# Mutations in a minibinder against a bacterial NYN domain-containing protein

Target sequence: MKNLAFVDGQNLYLGTMQNNWKADHSKLRVYLKDKYNAIEAYYFLGYVSEDQQTLYNSLQKAGFIVSFKEHNKELLAKKKGNVDTDIVFEAMKTLIENKDFDRIVLVSGDGDYKKLVDYLISKDKFEKILFPNKEFASSLYKSLGSEYYDYLDNVKTHIEHK

Starting binder sequence: MKKLSLSLLRLIRETIEYLDPLREFLSKKRIEKLLEFFKKPIMDLIRELVDDDEVIDDLEFLFDFRADNILEKYDEEEEEEEDN

This is the structural model for those sequences.
Amino acid sequence: MKNLAFVDGQNLYLGTMQNNWKADHSKLRVYLKDKYNAIEAYYFLGYVSEDQQTLYNSLQKAGFIVSFKEHNKELLAKKKGNVDTDIVFEAMKTLIENKDFDRIVLVSGDGDYKKLVDYLISKDKFEKILFPNKEFASSLYKSLGSEYYDYLDNVKTHIEHK
Amino acid sequence: MKKLSLSLLRLIRETIEYLDPLREFLSKKRIEKLLEFFKKPIMDLIRELVDDDEVIDDLEFLFDFRADNILEKYDEEEEEEEDN
């Protein structure tokens, strides 16, 4: 099984912080590999961060392919950053490039990915969406069936930063 | 073929990015017409240049996904006002 993981970094951060924990980047990367067979894992940074270099280095050392597409977003971008747009674009790029992979794992609770998830399921290319926070997960995903989603809350003790 | 597909991805991305700000000036009905106006020649080009039907479908999904995101930013009451 050769899966690809796509991590919505801002949603992960905000969701776990609401429950007073942070994911350890290395432990999360290992979890995605061991549980979900993620041979590659893409981590999408939010639009804003003064500590981007430190975060970028940590994610790369953990084994993530870091994406902050829209380089110079603050200079050229509209007033709103769209991390969901970047994830959808990069996920569809892997299909269009015909990468050697089986399915996609998504880490986010944002409902804006529902149409992407539905499309990937219809192509037999979707493995699981992992919600950083049960209470913040969009209710749109309930219609998928429980085999297509799980909660990072359930594995907090394995992946949290101490 | 990878470079061609990436160029077509970028064409879709940039087209949507140019159209999105027009929401500040145009009604939902007018932006729908504009989205359809640009979709047709883009998809015609894609079908001419790309042999793989799955790639064509994936590119069309991406355009439609982004177009729907633009349209979802409008509220339903603007549509009612246009009819009255």

All structures and binding changes described here were computed, and none was measured.

## Helix 3 and the surrounding positions

Mutating Asp58 to Phe in binder helix 3 gave a variant expected to be a much weaker binder than the starting design, the initial baseline. Asp58 had rested against target Met92, Leu95 and Ile96, with a hydrogen bond to Tyr119 and a salt bridge to Lys123. The variant could not be placed reliably, perhaps because the ring was too bulky for this site.

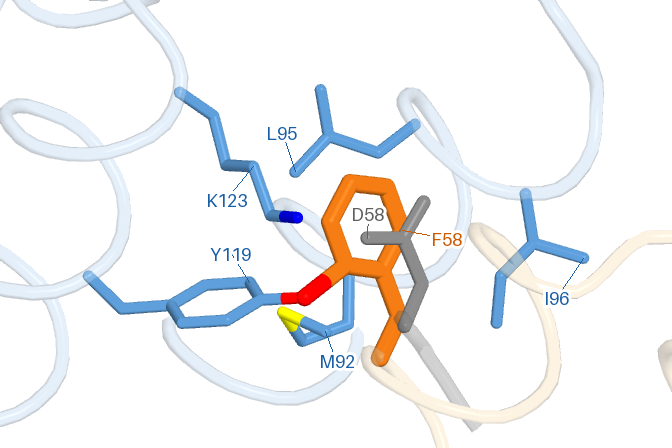
Asp58 to Phe beside target Met92, Leu95, Ile96, Tyr119 and Lys123, with the old side chain gray, the new one orange and target residues blue. Each close-up shows one of several predicted models, with close polar atoms joined by dashes; the discussion ignores those that don't recur across predictions.

Combining Leu9 to Ile, Glu54 to Ile, Asp58 to Asn and Asp68 to Asn was expected to give a weaker binder. Ile9, on helix 1, kept the leucine's partners, and Glu54 had only grazed the target. The asparagines gave up salt bridges to target Lys123 and Lys115, a possible cause, although binder Asp57 took over the pairing with Lys123.

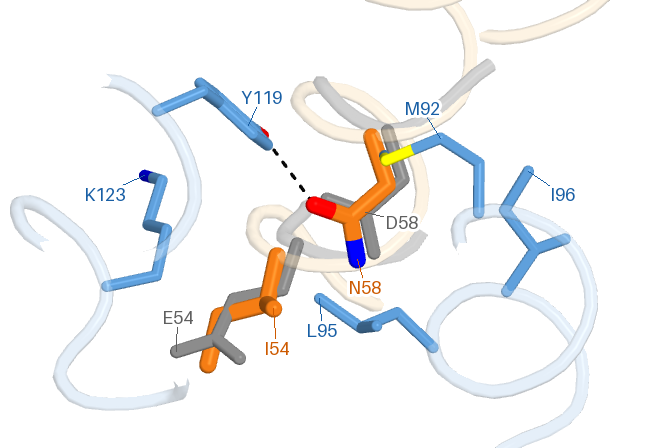
Asp58 to Asn and Glu54 to Ile, with target Met92, Leu95, Ile96, Tyr119 and Lys123.

Glu78 to Asp, in a binder loop, left predicted binding about the same. Neither acid made steady contact with the target.

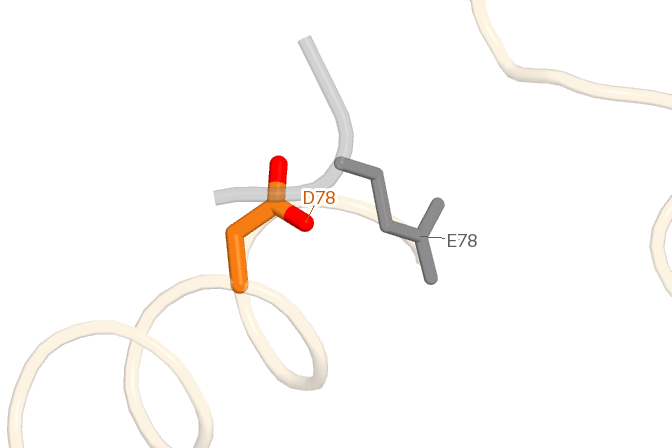
Glu78 to Asp, with the old binder laid onto the new pose and no target residue near enough to draw.

A variant carrying Leu9 to Phe, Asp57 to Glu, Phe61 to Ile and Glu72 to Ile was expected to be a far weaker binder. In the baseline, Leu9 lay against target Phe89, Lys93 and Ile96, Phe61 against Met92, Lys115, Leu116 and Tyr119, and Glu72 paired with Lys115. Crowding at position 9 or loss of the ring or charge may have mattered, but no dependable structure emerged.

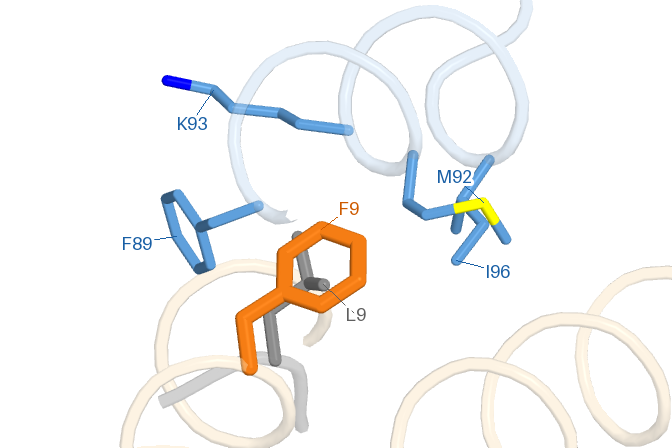
Leu9 to Phe, with target Phe89, Met92, Lys93 and Ile96.

With Arg10 to Val in helix 1, the design was expected to be a comparable binder. Neither residue engaged the target consistently, and the salt bridge from binder Asp58 to target Lys123 disappeared at no evident cost.

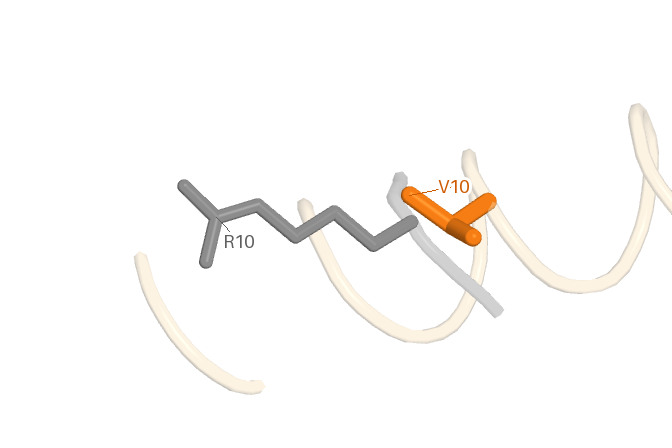
Arg10 to Val, with no target residue within drawing range.

## The hydrophobic center and its margins

Leu62 to Phe in helix 3 was expected to make a much stronger binder, and this variant became the baseline. The leucine had packed only against target Phe89, whereas the ring also reached Val88 and Met92, probably filling spare room on this nonpolar surface. Binder Lys2, Leu9 and Arg10 gained contacts too.

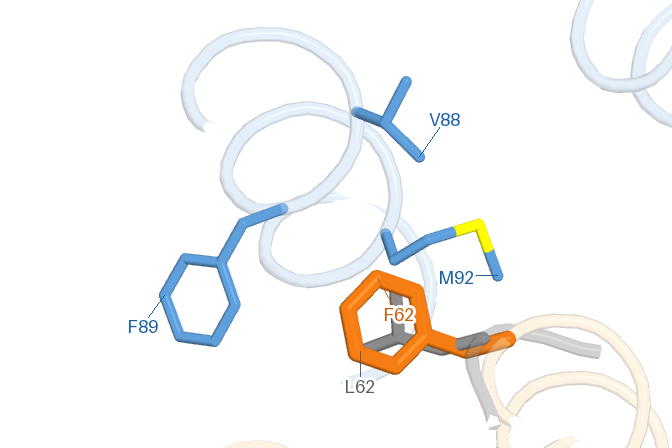
Leu62 to Phe, with target Val88, Phe89 and Met92.

Glu54 to Lys was predicted to bind about as well as the new baseline. The binder shifted on the target, but the glutamate had only brushed target Lys123 and the lysine found no lasting partner, which may explain why charge reversal was tolerated.

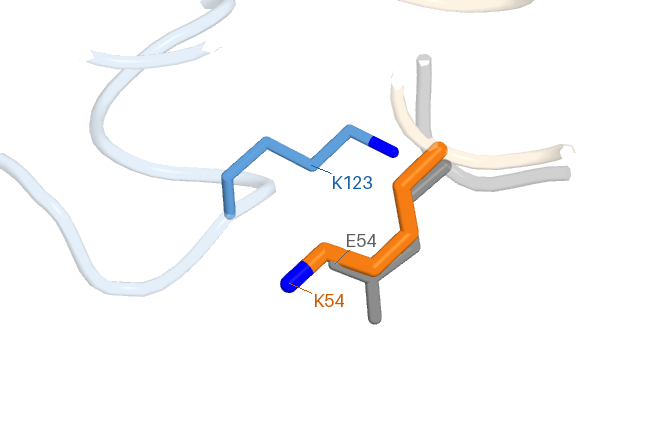
Glu54 to Lys, with target Lys123.

Lys3 to Ala made essentially no difference to expected binding. This helix 1 position lacked stable target contacts both before and after.

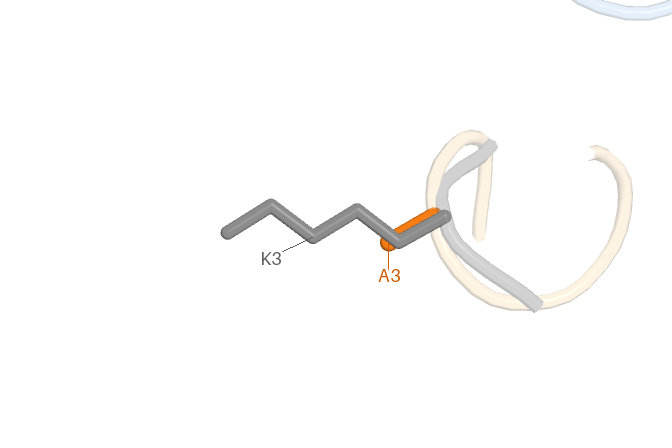
Lys3 to Ala, with no target residue close enough to show.

Phe65 to Asp in helix 3 was expected to yield a much weaker binder. The ring had lain against target Val88 and Lys115, and without it no reliable complex was obtained. Any attraction between the acid and Lys115 apparently could not replace that packing.

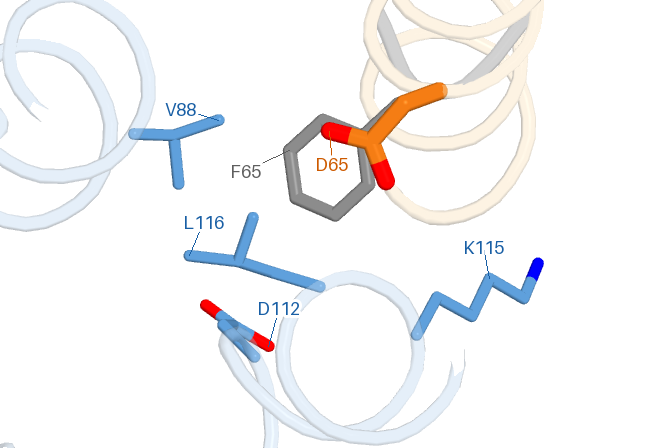
Phe65 to Asp, laid onto the earlier design's pose, with target Val88, Asp112, Lys115 and Leu116.

## The patch at target Met92, Leu95 and Ile96

Together, Val55 to Ile, Asp58 to Glu, Phe65 to Leu and Asp68 to Ala were expected to produce a weaker binder. Ile55 and Leu65 kept their predecessors' partners, while Glu58 traded its links to target Tyr119 and Lys123 for a salt bridge to Lys99. Target Lys115 touched Ala68 but lost its salt bridge there and its contact with binder Phe61. No single mutation could be blamed.

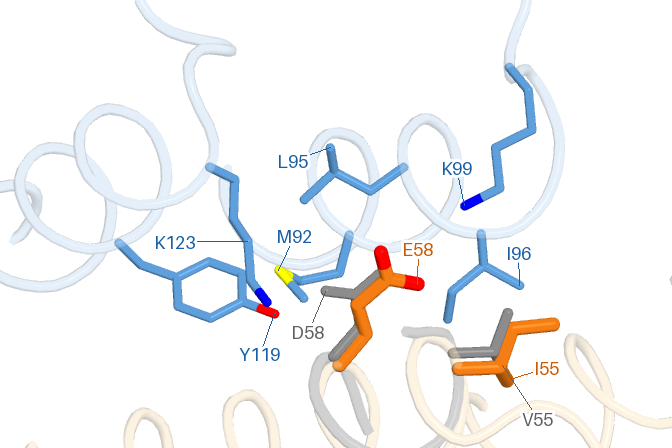
Asp58 to Glu and Val55 to Ile, with target Met92, Leu95, Ile96, Lys99, Tyr119 and Lys123.

The Asp58 to Ile variant was expected to be a stronger binder and became the baseline, retaining Phe62. Ile58 still met target Met92, Leu95 and Ile96 but surrendered the polar links to Tyr119 and Lys123, and binder Asp57 picked up a hydrogen bond to Tyr119. Burying a charge is costly, so a compact hydrocarbon plausibly suited this patch better than an acid, without the bulk of phenylalanine.

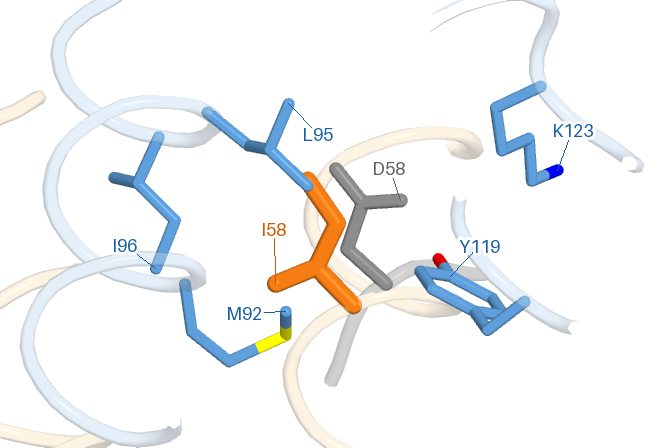
Asp58 to Ile, with target Met92, Leu95, Ile96, Tyr119 and Lys123.

Changing Ile58 to Leu was expected to leave a weaker binder. Leucine touched the same three target residues, but the hydrogen bond between binder Asp57 and target Tyr119 was lost. Because the two side chains are isomers, the result suggested that shape mattered as well as hydrophobicity.

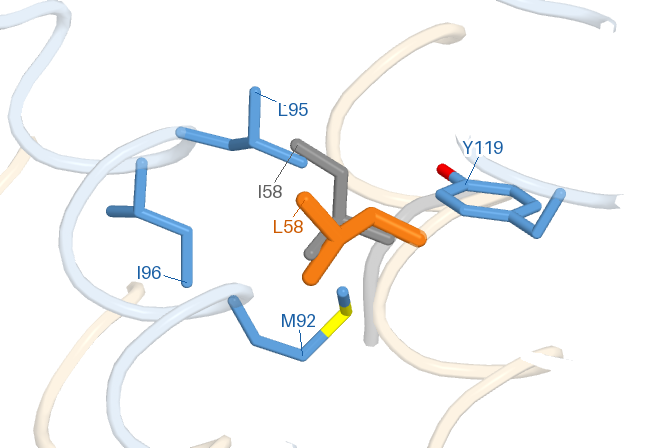
Ile58 to Leu, with target Met92, Leu95, Ile96 and Tyr119.

## Helix 1 and the adjoining face of helix 3

With Lys2 to Thr, Arg13 to Ile, Val55 to Ile and Asp57 to Asn, the design was expected to be a far weaker binder. Thr2 lost a hydrogen bond to the backbone of target Glu97, and Asn57 lost both the hydrogen bond to Tyr119 and the salt bridge to Lys123. Ile13 and Ile55 still met target Phe89 and Ile96, respectively. The polar losses may have contributed, though binder Leu9 and Phe61 also shed some packing.

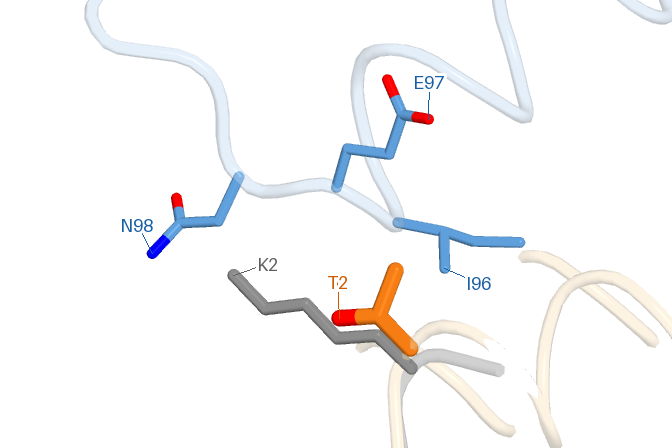
Lys2 to Thr, with target Ile96, Glu97 and Asn98.

Leu6 to Glu, Arg66 to Met, Asn69 to Ala and Glu80 to Pro were jointly expected to give a stronger binder, and all four entered the baseline. Glu6 exchanged packing against target Lys93, Ile96 and Glu97 for a salt bridge to Lys93, despite the nearby negative charge of Glu97. Met66 stayed against target Thr85, Ala69 gained contact with Val83, and loop position 80 remained unengaged. Elsewhere, binder Ser5 formed a hydrogen bond to target Glu97 and binder Arg13 paired with target Asp86. The share of each mutation was unresolved.

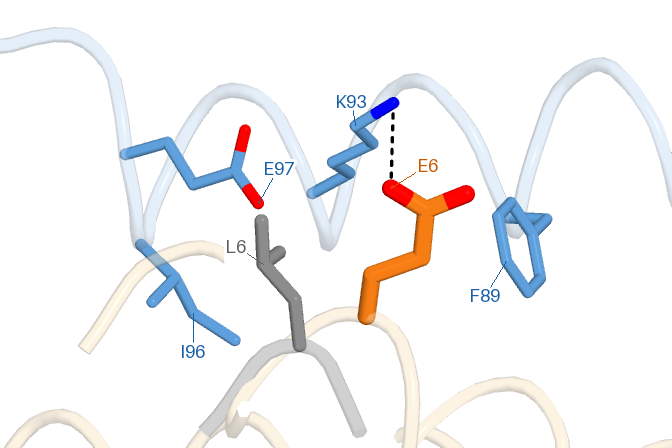
Leu6 to Glu, with target Phe89, Lys93, Ile96 and Glu97.

A variant with Lys2 to Pro, Leu9 to Asn, Phe61 to Leu and Lys73 to Phe was expected to be a much weaker binder. Leu9 had covered target Phe89, Met92 and Lys93, Phe61 had spanned Met92, Lys115, Leu116 and Tyr119, and Lys73 had hydrogen-bonded to the backbone of target Gly81. Reduced nonpolar packing was a plausible cause, but the variant's placement was too uncertain to interpret.

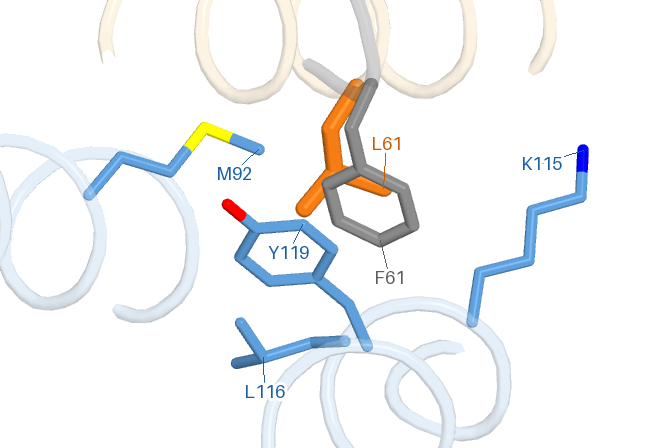
Phe61 to Leu, with target Met92, Lys115, Leu116 and Tyr119.

## The interface as a whole

The best design carried Leu6 to Glu, Asp58 to Ile, Leu62 to Phe, Arg66 to Met, Asn69 to Ala and Glu80 to Pro. Its interface was predicted with confidence, and it was expected to be a much stronger binder than the starting design.

Final binder sequence: MKKLSESLLRLIRETIEYLDPLREFLSKKRIEKLLEFFKKPIMDLIRELVDDDEVIDILEFFFDFMADAILEKYDEEEEPEEDN

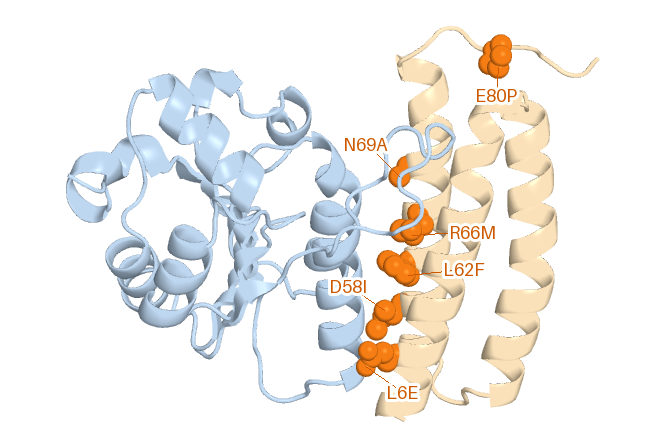
The final complex, with the target pale blue, the binder pale orange and side chains that differ from the start as orange spheres.

The predictions favored a nonpolar binder face over target Val88, Phe89, Met92, Leu95 and Ile96. Single mutations supported aromatic rings at binder positions 62 and 65 and a compact, beta-branched isoleucine at 58. Leu9 and Phe61 also appeared worth keeping, although they were only changed alongside other residues.

Around that core, the favored design set acids against target lysines: Glu6 against Lys93, Asp57 against Lys123, and Asp68 and Glu72 against Lys115. Evidence for these pairs came only from combined mutations. Binder positions 3, 10, 54 and 78 tolerated the single substitutions tried. The predictions argued against Phe or Leu at 58, an acid at 65, and combinations that replaced Leu9 and Phe61 or neutralized Asp57 or Asp68.